# Editing a minibinder against a FeoA-like domain

An arginine on one of the target's strands met three glutamates from the first helix of the starting design, a 79-residue minibinder. The target was a ferrous iron transporter FeoA-like domain-containing protein from Eubacteriales. All structures and effects described here came from computer predictions of the complex, and none was measured.

Target sequence: MYALSKAQAGDICTIKWMFGLPEAVDFLRQHHVEEGETIQVIRKLRDSLIIGVQNERVALGKEIADRIQV

Starting binder: MKKAKRIVKEFYRELKKEVKEAEKKGKKGIQPIVVILHHHHHHHFFTFELKFHPEENLEKVLEKLAEKFKELLKKVEKQ

Predicted starting complex, target first:
């Protein structure tokens, strides 16, 4: 188990748990970023990443990705 | 604050690449784009949602993307 921020482009991950500010976590869940969901890392940037989840692209800052365990 | 501005510019550059690559696969390859940026200054964070219809042409999609990122940059700079 490791932080999503450490995943590499192309990785397919299943979210095991996540934490952070309640509003940030709620926003993630509204966009299908939640426990049990499978995501793919599309691009990894210096301080952020872009993931694919269902039919959306989600761009996350590193601070948010640090709090998502996969 | 300068870090957040840099991240927004990187998102814009990379999402623009995503749109152009999706266009090569046809309009069905264009996906909705959601941007969630957490800015750890006084516990603020910035989010916006940008959705595209598969039938929109590339120029309109890129214009919408640029407009949304201009708005995001203004929000980040107001911190």
């Amino acid at each position: 188990m490791y932080a999503l921020s450490k995943a590499q482009a192309g990785d397919i991950c299943t979210i095991k748990w996540m934490f952070g500010l309640p509003e940030a976590v709620d926003f993630l869940r509204q966009h299908h970023v939640e426990e049990g969901e499978t995501i793919q890392v599309i691009r990894k940037l210096r301080d952020s990443l872009i993931i694919g989840v269902q039919n959306e692209r989600v761009a996350l800052g590193k601070e948010i990705a640090d709090r998502i365990q996969v | 604050m300068k870090k957040a501005k840099r991240i927004v510019k990187e998102f814009y550059r990379e999402l623009k690449k995503e749109v152009k690559e999706a266009e090569k696969k046809g309009k069905k390859g264009i996906q909705p784009i959601v941007v969630i940026l957490h800015h750890h200054h006084h516990h603020h964070f910035f989010t916006f949602e940008l959705k595209f219809h598969p039938e929109e042409n590339l120029e309109k999609v890129l214009e919408k993307l640029a407009e949304k990122f201009k708005e995001l940059l203004k929000k980040v700079e107001k911190q």

That arginine, Arg43, formed salt bridges with binder Glu14, Glu18 and Glu21. The binder's first strand also paired with the target's backbone at Arg57, Ala59 and Gly61. Each trial edited the best design so far, called the working design, and was compared with it.

## Trial 1: Pro32Val

Pro32, in the binder's first strand, grazed target Glu56 and Arg57. Replacing it with valine was predicted to stabilize the complex, and the edit entered the working design.

Val32 only brushed target Arg57. Elsewhere, binder Lys3 gained a salt bridge to target Glu63 and binder Glu14 reached target Ile50, while binder Ile36 lost target Gly61 and Ile64. Valine suits a strand better than proline, which lacks a backbone NH, so the benefit may have been conformational.

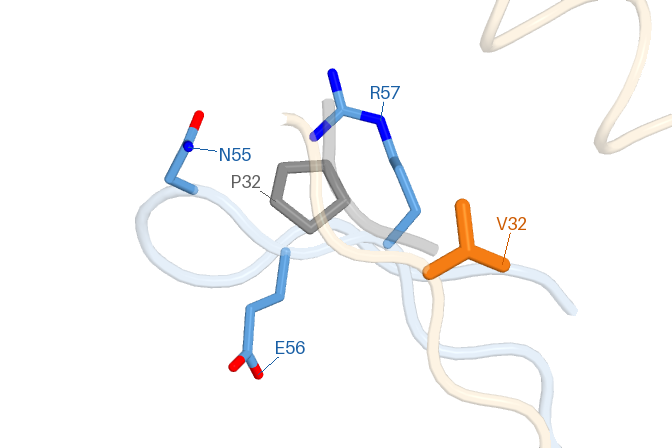
Pro32Val, with the old side chain in gray, the new one in orange, and target Asn55, Glu56 and Arg57 in blue. Only one of the repeated predictions is pictured each time, with dashes for its possible hydrogen bonds; the text goes by what most predictions agree on, which may be fewer bonds.

## Trial 2: Ile33Val

Binder Ile33 now lay against target Phe27, His31 and Val58, with backbone hydrogen bonds to Arg57 and Ala59. Shortening it to valine left predicted stability about the same, and the edit was not kept. Val33 preserved all these contacts, suggesting that the extra carbon contributed little.

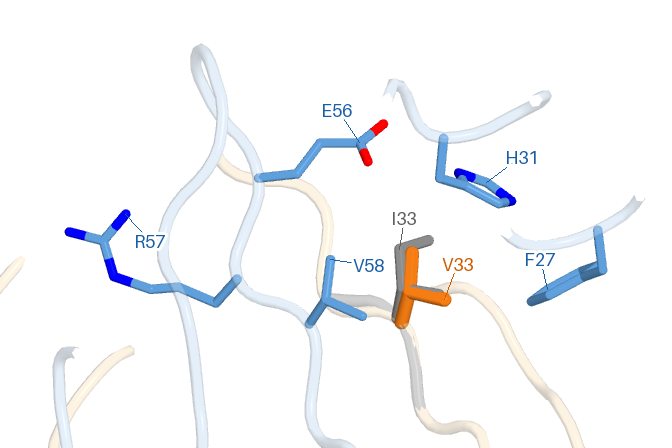
Ile33Val beside target Phe27, His31, Arg57 and Val58.

## Trial 3: Glu10His

Histidine replaced Glu10, a first-helix residue in faint contact with target Leu45, Arg46 and Ser48. The edit was predicted to destabilize the complex and was dropped. His10 grazed only Leu45. Such light contacts explain little, though a longer-range attraction to Arg46 may have been lost.

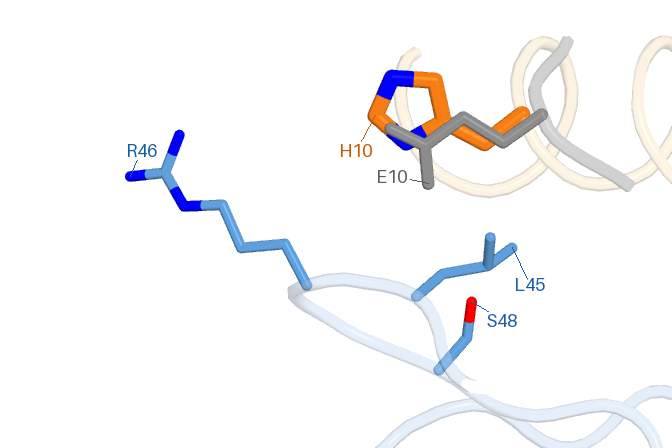
Glu10His near target Leu45, Arg46 and Ser48.

## Trial 4: Glu14Asp

Binder Glu14 formed a salt bridge with target Arg43 and rested against Leu45 and Ile50. Aspartate, with the same charge but one less carbon, was predicted to destabilize the complex, so glutamate stayed. The variant could not be placed reliably on the target. Its shorter side chain may have reached Arg43 poorly.

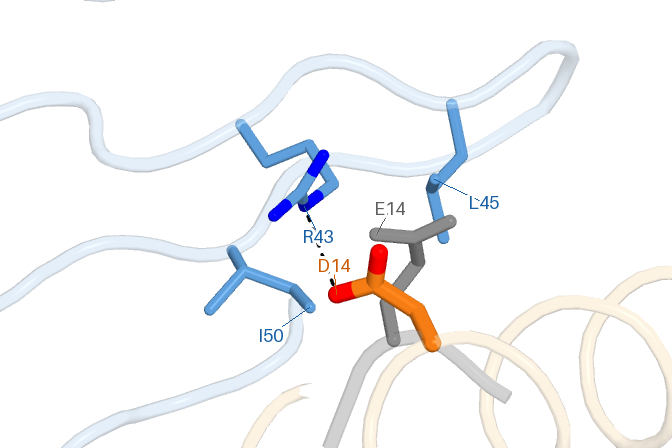
Glu14Asp with target Arg43, Leu45 and Ile50.

## Trial 5: Arg6Val, Phe11His and Glu49Gln

In the binder's first helix, Arg6 touched target Arg46 and formed a salt bridge with Asp47, while Phe11 covered target Leu45, Ser48, Ala59 and Leu60. Glu49, in its second strand, skimmed target His31. Changing them to valine, histidine and glutamine was predicted to destabilize the complex greatly, and none was kept.

No dependable arrangement emerged. Removing a salt bridge and making a packed ring more polar were both plausible costs, but their effects could not be separated.

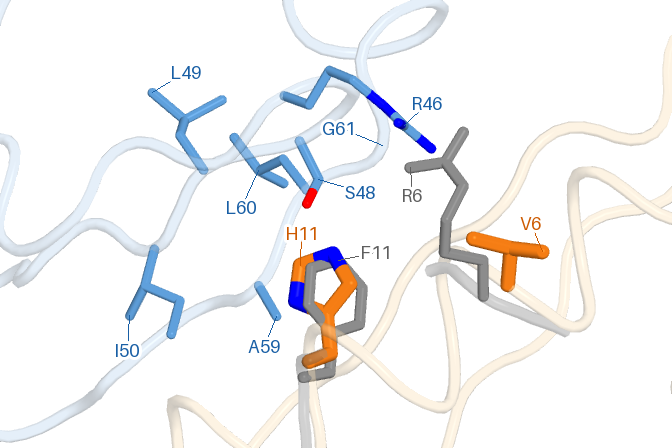
Phe11His and Arg6Val with target Arg46, Ser48, Ala59 and Leu60.

## Trial 6: Glu14Trp

Tryptophan took the place of binder Glu14, the acidic partner of target Arg43. This was predicted to destabilize the complex, leaving the working design unchanged.

Trp14 lay against target Ile42, Arg43, Ile50 and Arg57 but could form no salt bridge. Binder Phe11 gained target Ile50 while losing Leu45, Ser48 and Leu60. The large ring apparently did not repay the lost charge and altered packing.

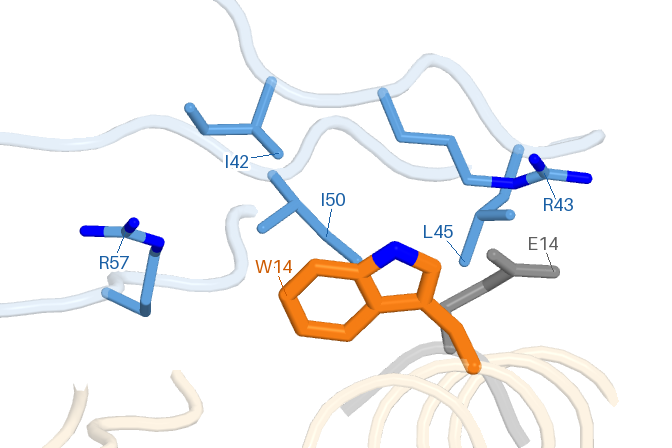
Glu14Trp among target Ile42, Arg43, Ile50 and Arg57.

## Trial 7: Phe45Gly

Phe45, in the binder's second strand, leaned on a target helix at Glu23, Ala24 and Phe27. Glycine there was predicted to destabilize the complex and was discarded. Gly45 made no lasting contact with the target. Lost nonpolar packing was the likely cost, perhaps along with a more flexible strand.

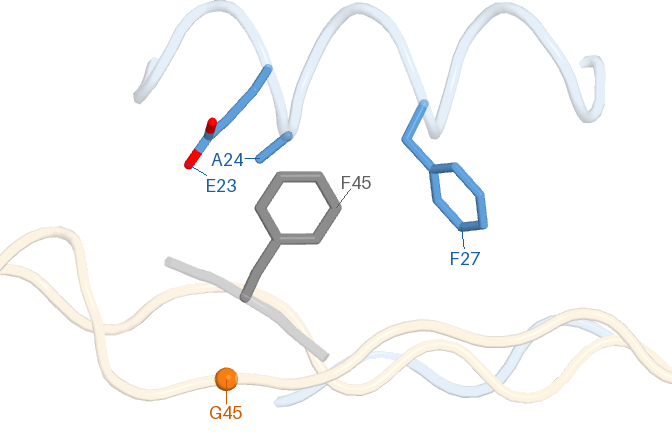
Phe45Gly opposite target Glu23, Ala24 and Phe27.

## Trial 8: Ile7Val, Leu15Gln and Ile33Val

This trial repeated Ile33Val, beside target Phe27, His31 and Val58. It also put valine at binder Ile7, which touched target Asp47, and glutamine at binder Leu15, which touched target Ile50. A large destabilization was predicted, and the set was rejected.

The binder's position became uncertain. Since Ile33Val alone had been neutral, suspicion fell on the helix edits, possibly on a polar glutamine facing nonpolar Ile50.

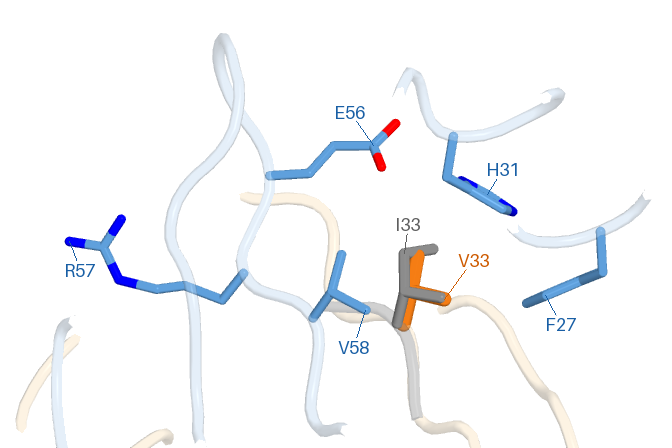
Ile33Val with target Phe27, His31 and Val58.

## Trial 9: Arg6Lys, Ile7Val and Phe11Tyr

Binder Arg6 and Ile7, both contacting target Asp47, became lysine and valine. Binder Phe11, over target Leu45, Ser48, Ala59 and Leu60, became tyrosine. Together the edits were predicted to destabilize the complex and were set aside.

Lys6 and Val7 held no steady contacts, Tyr11 retained only Leu45 and Ser48, and binder Lys3 lost target Asp47 and Glu63. These conservative substitutions seemed collectively to loosen this end of the helix.

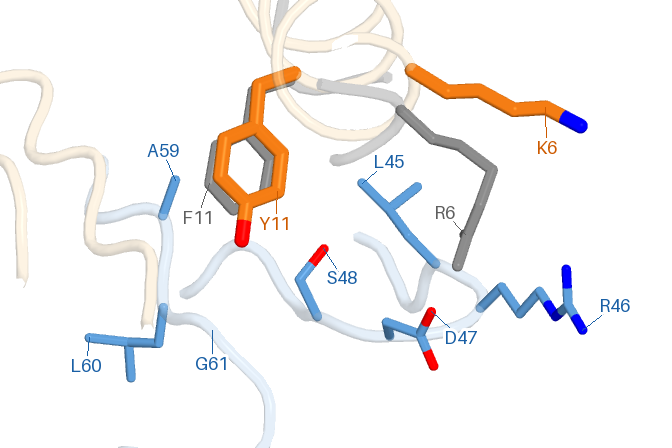
Phe11Tyr and Arg6Lys near target Leu45, Arg46, Asp47 and Ser48.

## Trial 10: Leu37His

Leu37, in the binder's first strand, sat against target Glu63 and Ile64. With histidine there, the complex was predicted to be less stable, so leucine remained.

His37 kept both neighbours, and target Glu63 gained a hydrogen bond from binder His39 but lost its salt bridge to binder Lys3. Leucine was probably a better match for the nonpolar Ile64.

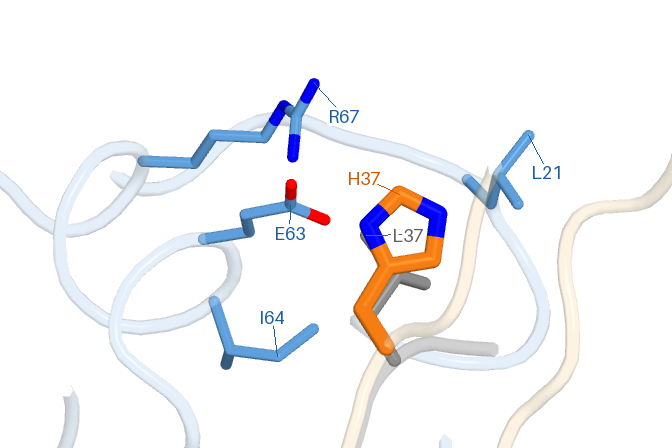
Leu37His beside target Leu21, Glu63, Ile64 and Arg67.

## Trial 11: Leu15Met, Val32Trp and Val34Asp

Methionine replaced binder Leu15, next to target Ile50. Tryptophan and aspartate replaced binder Val32 and Val34, which lightly touched target Arg57 and Ala59, respectively. The combination was predicted to destabilize the complex severely and was dropped.

There was no trustworthy placement to inspect. A bulky ring or a charged residue with little preference for strands might have disturbed backbone pairing, but no edit was isolated.

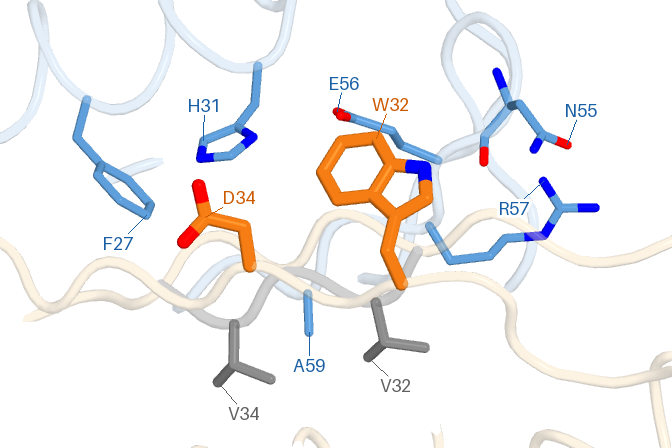
Val34Asp and Val32Trp laid onto the working design's pose, near target Phe27, His31, Arg57 and Ala59.

## Trial 12: Val35Lys

Binder Val35 nestled among target Phe27, Leu60 and Ile64, with backbone hydrogen bonds to Ala59 and Gly61. Lysine at this position was predicted to destabilize the complex greatly and was not adopted. Its contacts could not be assigned with confidence. A likely reason was the cost of burying a charge among nonpolar side chains.

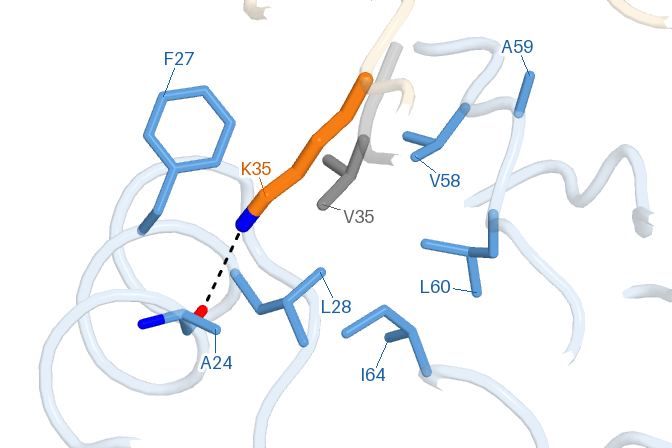
Val35Lys among target Phe27, Leu28, Leu60 and Ile64.

## Trial 13: Phe11Ile

Isoleucine replaced binder Phe11, whose ring spanned target Leu45, Ser48, Ala59 and Leu60. The edit was predicted to stabilize the complex and joined Val32 in the working design.

Ile11 touched only Ser48 and Ala59. Binder Lys3 also lost its salt bridge to target Glu63, and binder Glu14 lost target Ile50. These contacts did not explain the gain, although a smaller nonpolar side chain may have let the helix settle more comfortably.

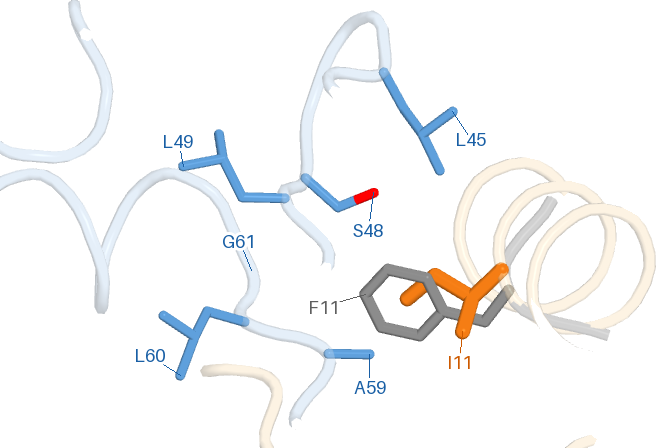
Phe11Ile with target Leu45, Ser48, Ala59 and Leu60.

## Trial 14: Glu14Ile

Binder Glu14, still paired with target Arg43 and touching Leu45, was changed to isoleucine. The predicted result was a much less stable complex, and glutamate was retained.

Ile14 contacted target Arg43, Leu45 and Ile50, but the salt bridge was gone and the positive binder Lys17 now lay near Arg43. Together with the aspartate and tryptophan variants, this suggested that position 14 needed both negative charge and sufficient reach.

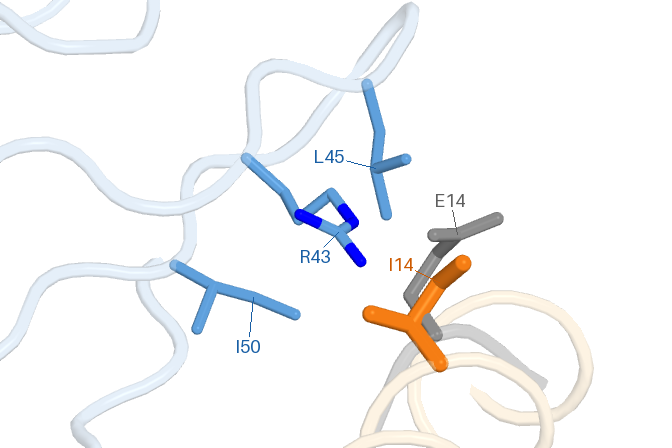
Glu14Ile facing target Arg43, Leu45 and Ile50.

## Trial 15: Ile7Thr, Ile30Asp and Phe45Leu

Binder Ile7, against target Asp47, became threonine. Ile30, in a binder loop against target Arg57, became aspartate, and binder Phe45, by now touching only target Ala24, became leucine. The set was predicted to stabilize the complex, and all three edits were carried forward.

Thr7 grazed target Asp47 and Ser48, Asp30 made a backbone hydrogen bond to target Asn55, and Leu45 met target Glu23 and Ala24. Binder Glu14 regained target Ile50. The new bond and packing may both have helped, but no single edit could be credited.

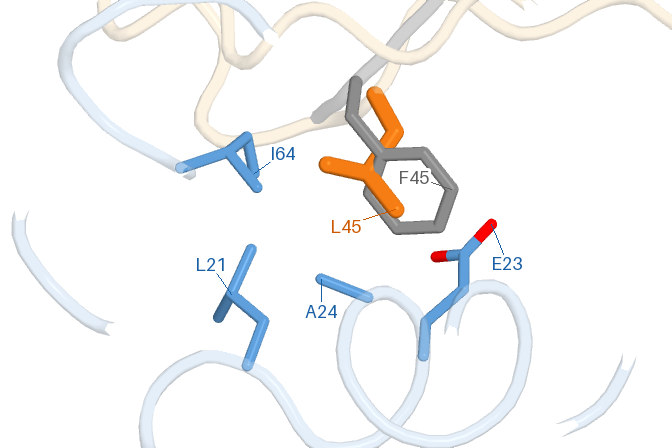
Phe45Leu near target Leu21, Glu23, Ala24 and Ile64.

## Trial 16: Val35Trp

The modelled strand pairing had by now shifted by one residue, and binder Val35 only skimmed target Phe27 and Ala59. Substituting tryptophan was predicted to destabilize the complex sharply, so valine stayed.

Trp35 made the same faint contacts, but binder Val32 lost its backbone bond to target Asn55, and binder Ile36 lost target Ala24. Like lysine earlier, tryptophan may have suited the paired strand less well than the compact, β-branched valine.

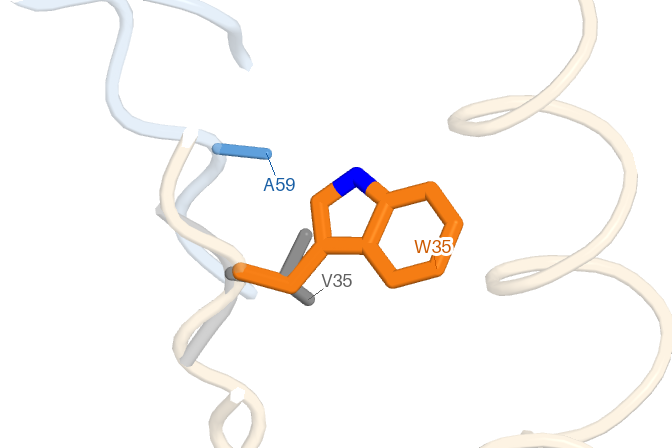
Val35Trp beside target Ala59.

## Trial 17: Ala22Ile, Lys70Glu and Leu73Ile

Ala22 in the binder's first helix became isoleucine, while Lys70 and Leu73 in its second became glutamate and isoleucine. None had been in steady contact with the target. The edits were predicted to destabilize the complex greatly and were discarded.

The binder had no reliable placement. Direct contacts offered no explanation, though the edits might have disturbed the binder's own fold.

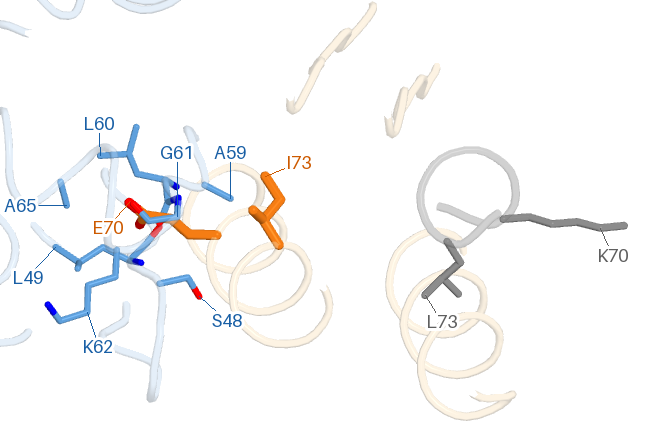
Lys70Glu and Leu73Ile laid onto the working design's pose, with target Ser48, Leu60, Lys62 and Ala65.

## Trial 18: Arg6Lys, Asp30Asn and Val34Leu

Lysine replaced binder Arg6, the partner of target Asp47, and asparagine replaced binder Asp30, bonded to target Asn55. Leucine replaced binder Val34, which now lay against target Phe27, His31 and Val58 and paired with Arg57 and Ala59. Strong destabilization of the complex was predicted, and the working design stood.

Lys6 had no lasting contact, Asn30 grazed target Asn55 and Arg57, and Leu34 only brushed target Phe27 and Ala59. Binder Val32 also lost its bond to Asn55. Lost backbone bonds and the missing salt bridge probably both contributed.

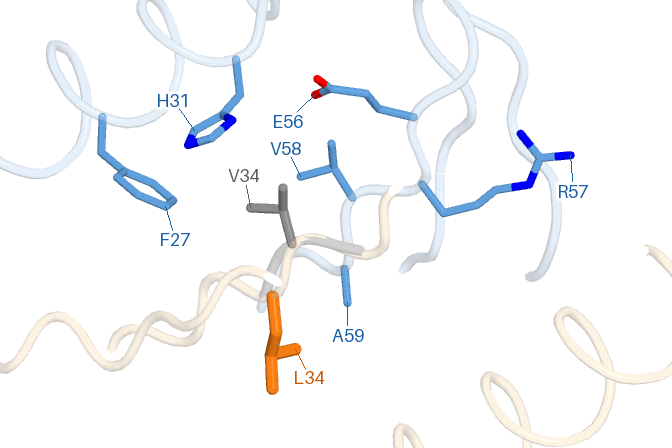
Val34Leu with target Phe27, His31, Arg57, Val58 and Ala59.

## The final design

The best design came from trial 15 and carried Ile7Thr, Phe11Ile, Ile30Asp, Pro32Val and Phe45Leu. It was predicted to form a far more stable complex than the starting binder, with a confidently modelled interface.

Final binder: MKKAKRTVKEIYRELKKEVKEAEKKGKKGDQVIVVILHHHHHHHLFTFELKFHPEENLEKVLEKLAEKFKELLKKVEKQ

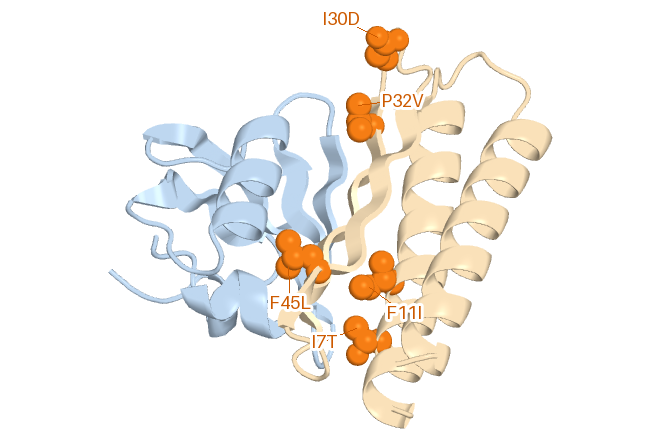
The final complex, with the target in pale blue, the binder in pale orange and the side chains that differ from the start as orange spheres.

## What this target wanted from a binder

The predictions favored a binder strand paired with target Asn55, Arg57, Ala59 and Gly61, in the end through Val32, Val34 and Ile36. Compact, β-branched nonpolar residues suited this stretch. Binder Val34 covered target Phe27, His31 and Val58, and binder Ile36 filled the patch around target Leu28, Leu60 and Ile64. Lysine or tryptophan at binder position 35 and histidine at 37 were disfavored.

On the binder's first helix, the predictions favored glutamate at 14 for target Arg43, over shorter or uncharged replacements, and isoleucine over phenylalanine at 11. The best design also kept Glu18 and Glu21 near Arg43, Arg6 opposite target Asp47, and Leu15 against target Ile50, although none was tested alone.

At binder position 45, a nonpolar side chain against the target helix was preferred to glycine. The predictions also counselled care with residues away from the interface, where edits could be costly even though the original side chains made no steady contact with the target.